# Reading an Interface: A Nanobody Loop Against a NUDIX Domain

The target is a NUDIX domain-containing protein from Chloroflexota, possibly one domain of a longer chain. The binder is a nanobody. Every structure and outcome here is a model's prediction; none has been tested at the bench.

Target sequence: MAGKRDFGMGQIVEAVSAGAIILREVEGKLKIALAQHQKSPDDWALPKGHVEPGETIEQTARREVYEETGLSNIQLIKYLGLVTRQSVRDTGVIQLKKIHYYLAYSPIGHSEELPTDAKFKGVAWFTPEEILALVPHKEDLTFLKEQLEPLFS

Starting nanobody sequence: QVQLQESGGGLVQAGGSLRLSCTVSGRTFGIIALGWFRQAAGKGREFVAAMDVASGSTYHTDSVKGRFTISKDSAKNTMYLQMNSLKPEDTAVYYCAHRDVNPTSPHELLYLNWGQGTQVTVSS

Residues are numbered sequentially along each chain as shown, not by an antibody scheme.

The starting design leans on the target almost entirely through its long third loop, CDR3. At one end, the binder's V101 rests against target Q75 and Y105. In the middle, S105 hydrogen-bonds to target E25, while H107 sits against E25 and L30 and its side chain hydrogen-bonds to the backbone of G28. Further along, E108 meets P150, and L109 fills a greasy patch made by L30, L148, P150 and L151. L110 lies on Y105, and L112 lies on I77. This design is the first "current lead". Each mutant below is built on the current lead, and replaces it only if predicted to be better.

## 1. N102I + L109Q + L112F

What if three CDR3 residues change at once? N102 only grazes target Q75, Y105 and P107. L109 sits in the patch of L30, L148, P150 and L151, and L112 covers I77. The mutations make these isoleucine, glutamine and phenylalanine.

Prediction: the mutant is expected to hurt badly, and the current lead stays. The model finds no reliable placement for it, so no new contacts can be read. One likely factor is Q109, which puts a polar group where the target offers mostly greasy side chains, though the three mutations are not separated.

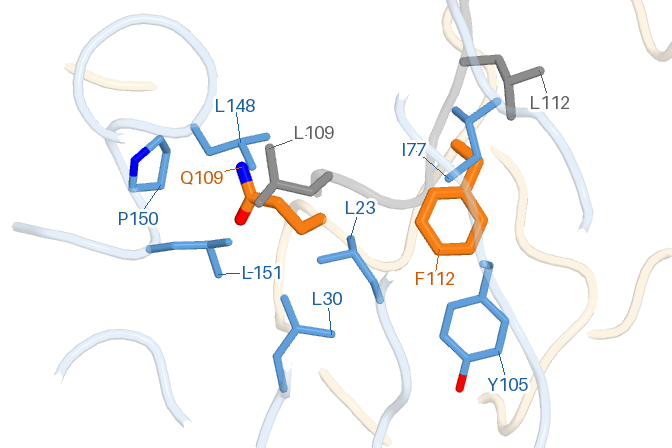
Close-up of L109Q and L112F near target L30, I77, L148 and L151, with the old side chains gray, the new ones orange and the target's residues blue. In every panel, a dashed line is a polar contact in that particular model; the discussion ignores those that don't recur across predictions.

## 2. P103S + S105L + Y111F

Here P103 and Y111, both in CDR3, have no steady contact with the target, while S105 hydrogen-bonds to E25. Can serine at 103, leucine at 105 and phenylalanine at 111 do more?

Prediction: this mutant is expected to help, and it becomes the current lead. S103 now hydrogen-bonds to E25 and rests on Y105. L105 spreads over E25, G28, K29 and L30, and F111 grazes I77. The neighboring T104 also gains hydrogen bonds to E25, through both backbone and side chain. H107 leaves E25 and G28 and meets P150 instead. Probably the loop keeps its polar link to E25 while adding greasy contact, but the three mutations share the credit.

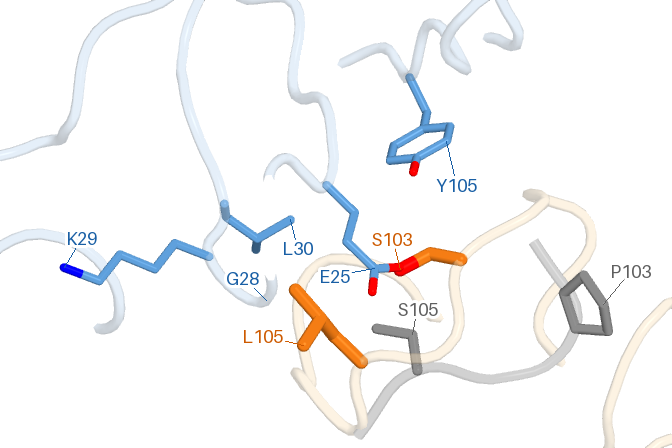
Close-up of S105L and P103S near target E25, G28, K29, L30 and Y105.

## 3. N102E

In the current lead, the backbone of N102 hydrogen-bonds to target Y105. What does an acidic side chain bring at this CDR3 position?

Prediction: the mutation is expected to help, and E102 is carried forward. Its side chain now lies against P107 and hydrogen-bonds to H110, although the backbone bond to Y105 is no longer seen. As the only mutation, it can take the credit; a negative charge beside a histidine is a plausible reason.

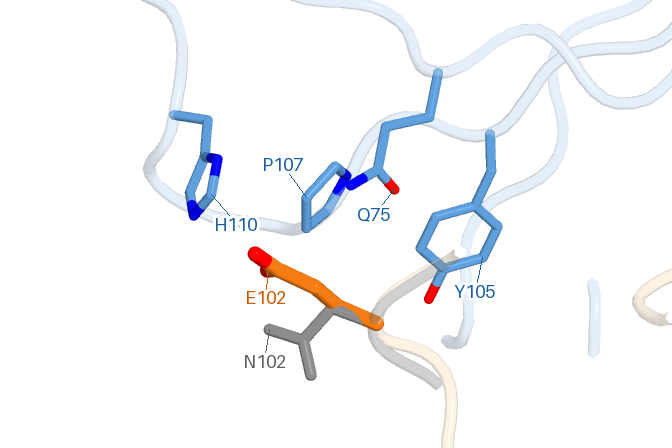
Close-up of N102E near target Q75, Y105, P107 and H110.

## 4. V101F + S103I + L105R

How much change can the first half of CDR3 take? V101 lies on Q75 and Y105, S103 hydrogen-bonds to E25 and touches Y105, and L105 covers E25, G28, K29 and L30. They become phenylalanine, isoleucine and arginine.

Prediction: expect this mutant to hurt badly; the current lead stays. F101 keeps both of V101's contacts. I103 still touches E25 but cannot hydrogen-bond through its side chain. R105 keeps G28 and makes a backbone hydrogen bond to E25, yet loses L30. Elsewhere, E102 leaves P107, and both H107 and E108 leave P150. The likeliest cost is the swap of greasy and polar roles at 103 and 105.

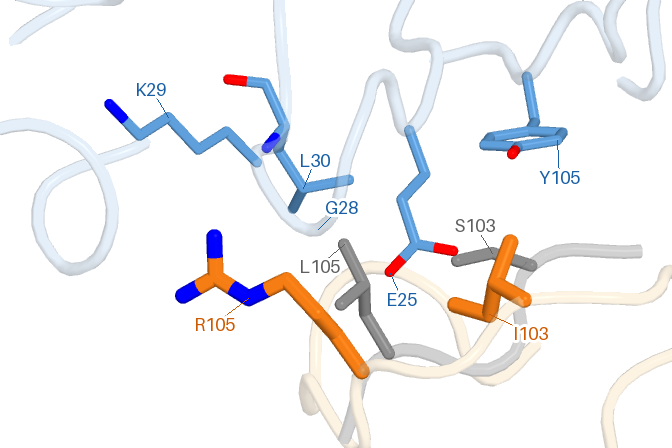
Close-up of L105R and S103I near target E25, G28, K29, L30 and Y105.

## 5. V101Y + S103R + L109F

Three CDR3 residues grow larger. V101 sits on Q75 and Y105, S103 bonds to E25 and touches Y105, and L109 now nestles among L103, L148 and L151. Is there room for tyrosine, arginine and phenylalanine?

Prediction: a large loss is expected, so this mutant is likely to hurt and the current lead is unchanged. The model cannot settle on a binding mode. Added bulk at three contact points may be too much, but which mutation matters most is unknown.

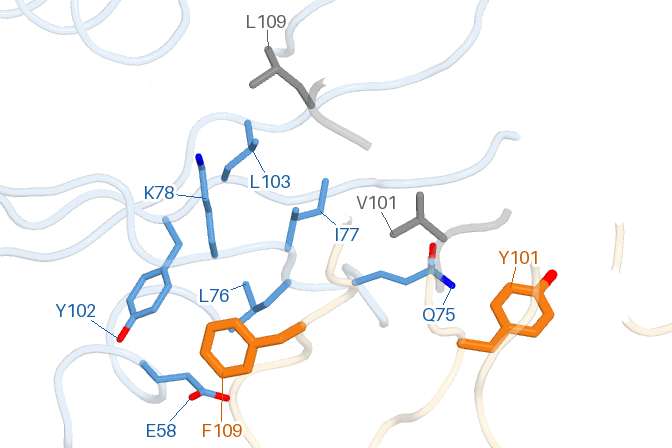
Close-up of L109F and V101Y, with the mutant laid onto the earlier design's pose, near target Q75, I77, K78 and L103.

## 6. E102Q + T104M + E108N

What do the polar CDR3 residues contribute? E102 touches P107 and hydrogen-bonds to H110. T104 holds E25 through backbone and side chain, and E108 rests on P150. The mutations put glutamine, methionine and asparagine there.

Prediction: the mutant is expected to hurt badly, leaving the current lead in place. No dependable pose emerges. M104 cannot replace threonine's side-chain hydrogen bond, and Q102 lacks glutamate's charge; either could matter.

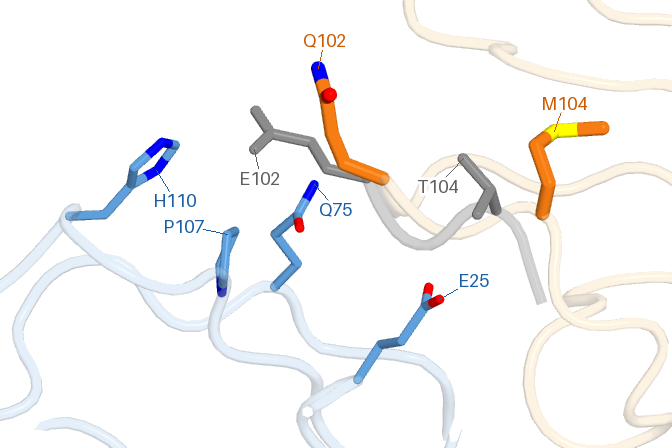
Close-up of E102Q and T104M near target E25, Q75, P107 and H110.

## 7. E102Y + T104A + L109I

Suppose E102, with its contacts to P107 and H110, becomes tyrosine. T104, doubly bonded to E25, becomes alanine, and L109, set among L103, L148 and L151, becomes isoleucine. Does the CDR3 grip survive?

Prediction: it is expected to hurt, though not as severely as the largest losses, and the current lead stays. Y102 shifts to Q75, giving up P107 and H110. A104 keeps only the backbone hydrogen bond to E25, and I109 keeps L103 and L148 but not L151. Lost polar contacts at 102 and 104 are a reasonable explanation.

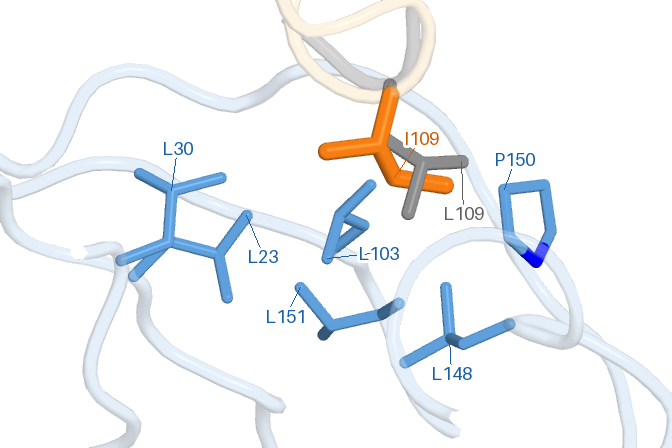
Close-up of L109I near target L30, L103, L148, P150 and L151.

## 8. S103D + L109N + L110F

S103 hydrogen-bonds to E25 and touches Y105, L109 rests on L103, L148 and L151, and L110 on L30 and Y105. What follows if these CDR3 residues become aspartate, asparagine and phenylalanine?

Prediction: this mutant is expected to hurt by a wide margin. The current lead stands, since the model offers no trustworthy pose. D103 would bring a negative charge toward the negative E25, a likely source of repulsion, but the other two mutations may also contribute.

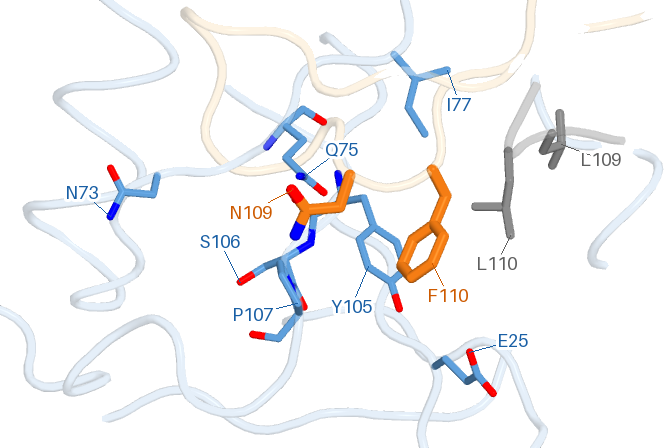
Close-up of L109N and L110F, with the mutant laid onto the earlier design's pose, near target E25, Q75, I77 and Y105.

## 9. L112I

Near the end of CDR3, L112 lies on target I77. Does it matter if leucine gives way to isoleucine, its isomer?

Prediction: the mutation is expected neither to help nor to hurt noticeably, and the current lead is kept. I112 makes the same contact with I77. The two side chains are equally greasy and alike in size, which fits the neutral result.

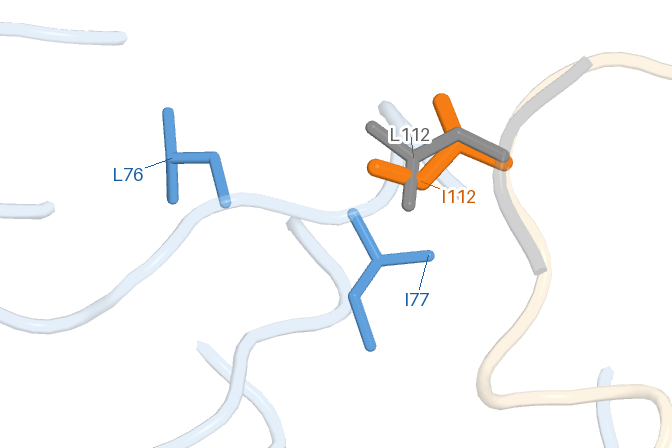
Close-up of L112I near target L76 and I77.

## 10. V101I + E102Y + L110W

V101 touches Q75 and Y105, E102 meets P107 and H110, and L110 lies on L30 and Y105. How does CDR3 fare with isoleucine, tyrosine and tryptophan in their places?

Prediction: the expected effect is to hurt badly, and the current lead remains. No binding mode is predicted with confidence. Tryptophan is much larger than leucine and may not fit at 110, while Y102 gives up the acid; the trial cannot tell these apart.

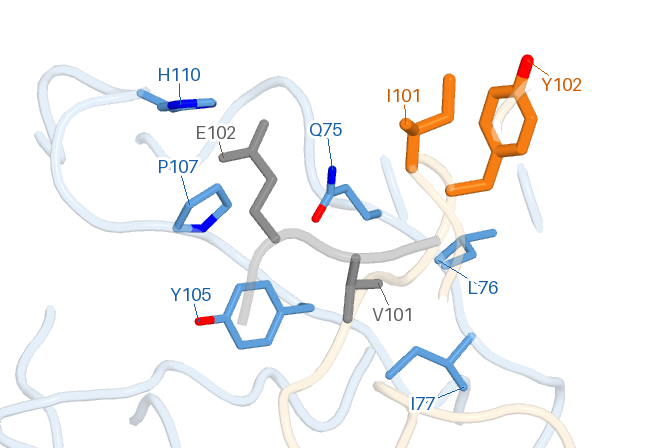
Close-up of E102Y and V101I, with the mutant laid onto the earlier design's pose, near target Q75, Y105, P107 and H110.

## 11. F29D

F29 sits in CDR1, away from the target, with no steady contact. Can a residue outside the interface be exchanged freely, here for aspartate?

Prediction: no; this single mutation is expected to hurt badly, and the current lead stays. The confident pose vanishes. Target contacts do not explain this. Perhaps a charge replacing a large greasy ring disturbs the nanobody itself.

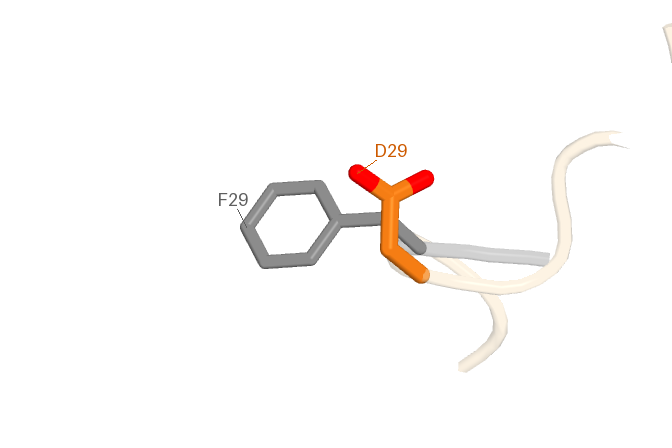
Close-up of F29D, with the mutant laid onto the earlier design's pose and no target residue close enough to be drawn.

## 12. L34I + V53W + P106F

None of these residues steadily touches the target: L34 is in CDR1, V53 in CDR2 and P106 in CDR3. What might isoleucine, tryptophan and phenylalanine change?

Prediction: the mutant is expected to help, and all three mutations join the current lead. The new residues do not touch the target either. The one gain is a backbone hydrogen bond from E102 to Y105, beside its existing contacts with P107 and H110. That hardly accounts for the whole effect; better support for the loop within the nanobody is possible, but unproven.

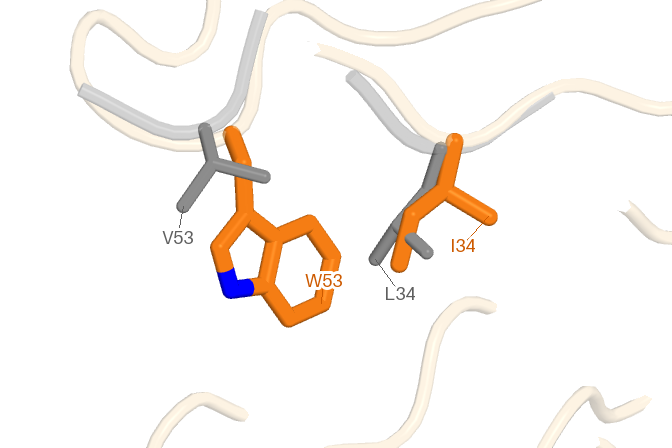
Close-up of L34I and V53W, with no target residue close enough to be drawn.

## 13. V101H + E102F + E108Y

V101 sits on Q75 and Y105. E102 bonds to Y105 through its backbone and to H110 through its side chain, and also touches P107. E108 rests on P150. Would histidine, phenylalanine and tyrosine serve CDR3 as well?

Prediction: the mutant is expected to hurt badly, so the current lead holds. H101 gains a hydrogen bond to Q75 and stays on Y105, and Y108 stays on P150. F102, however, merely grazes Y105. L112 picks up Q75, while S103 leaves Y105. The loss of glutamate's polar contacts is the likeliest cost.

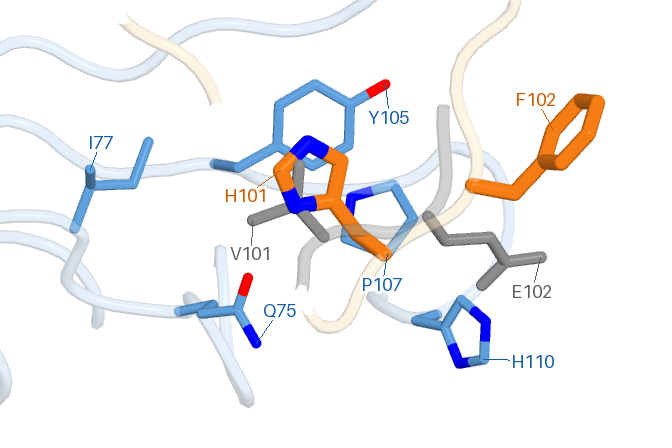
Close-up of V101H and E102F near target Q75, I77, Y105, P107 and H110.

## 14. S103N + T104F + L110F

S103 and T104 both hydrogen-bond to E25, S103 also touches Y105, and L110 lies on L30 and Y105. What becomes of this part of CDR3 with asparagine, phenylalanine and phenylalanine?

Prediction: it is expected to hurt, plainly but not drastically, and the current lead stays. N103 turns to Q75, F104 only skims E25 and Y105, and F110 trades L30 for I77 while keeping Y105. Nearby, E102's backbone bond moves from Y105 to Q75, L109's backbone bonds to K78, V101 leaves Y105, and L105 swaps G28 for Y105. The new contacts probably fail to repay the lost hydrogen bonds to E25.

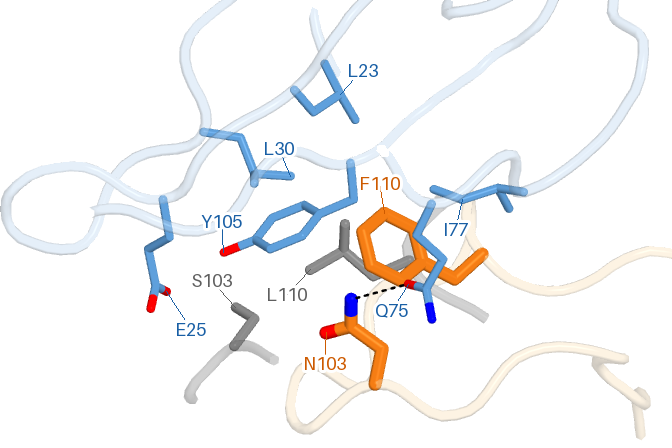
Close-up of L110F and S103N near target E25, L30, Q75, I77 and Y105.

## 15. L105R + L109Y + L110V

Three CDR3 leucines change together: L105 on E25, G28 and L30, L109 on L103, L148 and L151, and L110 on L30 and Y105. Can arginine, tyrosine and valine take over?

Prediction: a severe setback; the mutant is expected to hurt, and the current lead remains. The model gives no dependable pose. All three replacements alter the size or polarity of greasy contacts, so the blame cannot be divided.

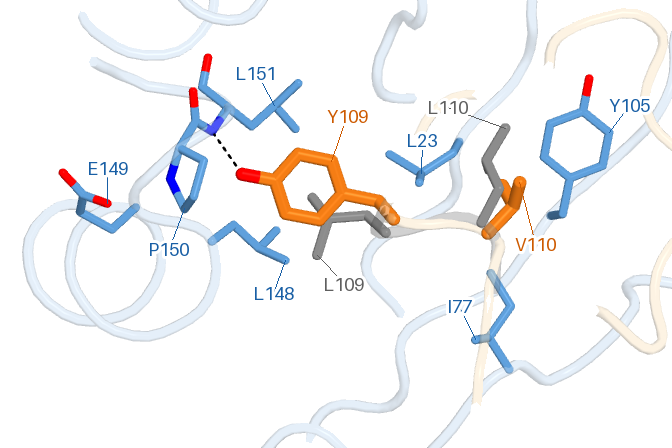
Close-up of L109Y and L110V near target I77, Y105, L148, P150 and L151.

## 16. V101T + E102T + H107M

V101 touches Q75 and Y105, E102 holds Y105, P107 and H110, and H107 lies on L30 and P150. What if this part of CDR3 receives two threonines and a methionine?

Prediction: the mutant is expected to hurt badly, and the current lead is retained. T101 sits on I77 and Y105, T102 only brushes Q75, Y105 and P107, and M107 keeps L30 but exchanges P150 for L151. E108 also loses P150, L109 loses L148, and L110 loses Y105. Threonine is shorter than glutamate and uncharged, which may explain the weak hold at 102.

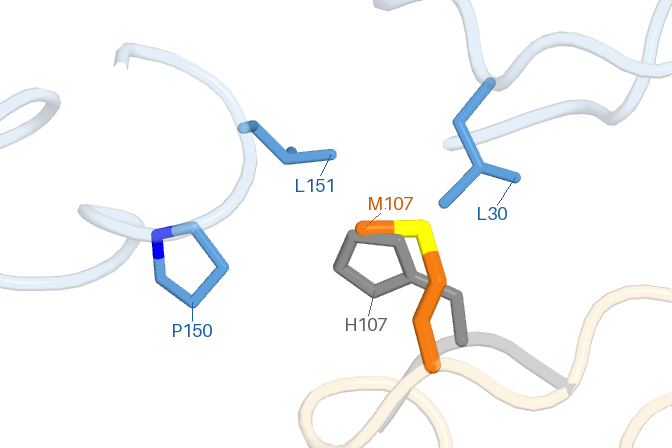
Close-up of H107M near target L30, P150 and L151.

## 17. L105F + F111W + L112M

L105 covers E25, G28 and L30, F111 grazes I77, and L112 rests on I77. Do phenylalanine, tryptophan and methionine improve these CDR3 contacts?

Prediction: despite some gains, this mutant is expected to hurt badly; the current lead stays. F105 keeps L105's contacts and adds K29, and H107's side chain hydrogen-bonds to the backbone of P150. W111 still only grazes I77, and M112 now does no more than that. S103 leaves Y105, and L110 leaves L30. These modest losses do not fully explain so large a drop.

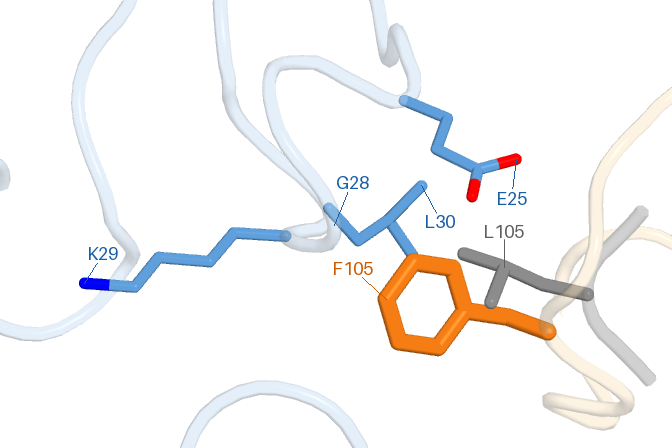
Close-up of L105F near target E25, G28, K29 and L30.

## 18. S103F + L109F + L110R

S103 bonds to E25 and touches Y105, L109 rests on L103, L148 and L151, and L110 on L30 and Y105. Does CDR3 tolerate two phenylalanines and an arginine here?

Prediction: it is expected to hurt badly, and the current lead is unchanged. No pose is predicted with confidence. F103 cannot offer serine's side-chain hydrogen bond, and R110 puts a charge among greasy contacts; both are plausible causes.

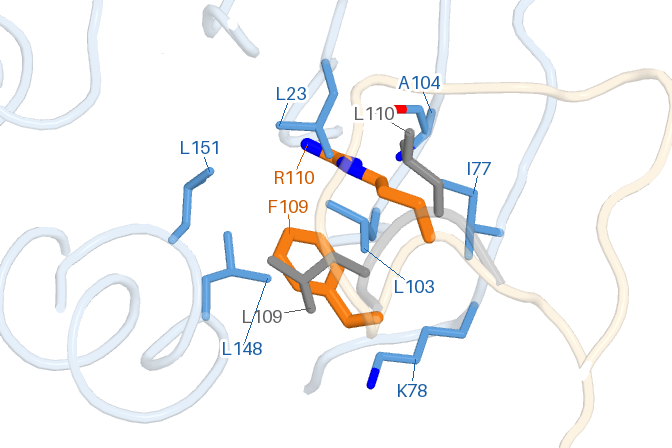
Close-up of L109F and L110R, with the mutant laid onto the earlier design's pose, near target I77, L103, L148 and L151.

## The overall best design

The best design is the mutant from trial 12. Relative to the start it carries L34I + V53W + N102E + P103S + S105L + P106F + Y111F, and it is predicted to be far better than the starting design.

Final nanobody sequence: QVQLQESGGGLVQAGGSLRLSCTVSGRTFGIIAIGWFRQAAGKGREFVAAMDWASGSTYHTDSVKGRFTISKDSAKNTMYLQMNSLKPEDTAVYYCAHRDVESTLFHELLFLNWGQGTQVTVSS

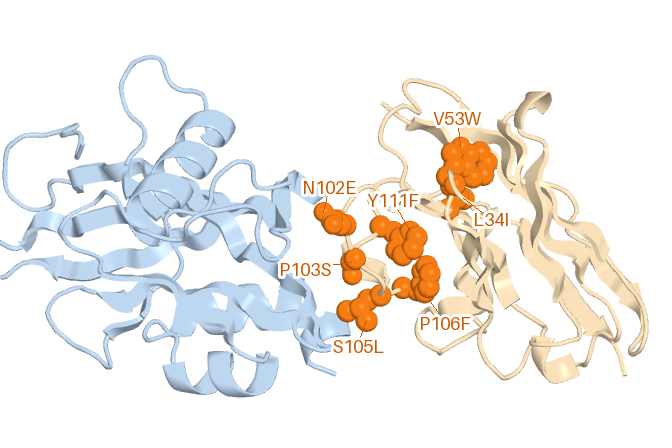
The whole final complex, with the target pale blue, the binder pale orange and the side chains that differ from the start shown as orange spheres.

## What this target wants from a binder

The predictions favor a CDR3 that alternates polar and greasy contacts. Near target H110 and P107, position 102 favors glutamate: N102E helps on its own, while glutamine, tyrosine, phenylalanine and threonine all appear in losing mutants, always with companions. Near E25, small hydroxyl side chains suit 103 and 104. No replacement tried at either has paid off, though none was tested alone.

Greasy side chains suit the rest of the surface. Leucine is favored at 105 over E25, G28 and L30, at 109 among L103, L148 and L151, and at 110 against L30 and Y105. Polar, charged and bulkier replacements there all sit in losing mutants, as do the close relatives isoleucine at 109 and valine at 110. At 112, facing I77, leucine and isoleucine look interchangeable. Valine at 101, H107 and E108 are best left alone for now, on weaker evidence.

The predictions advise against an acid at 103 facing E25, and against assuming that residues off the interface are free to change: F29D alone is expected to hurt badly, while L34I + V53W + P106F together are expected to help without touching the target.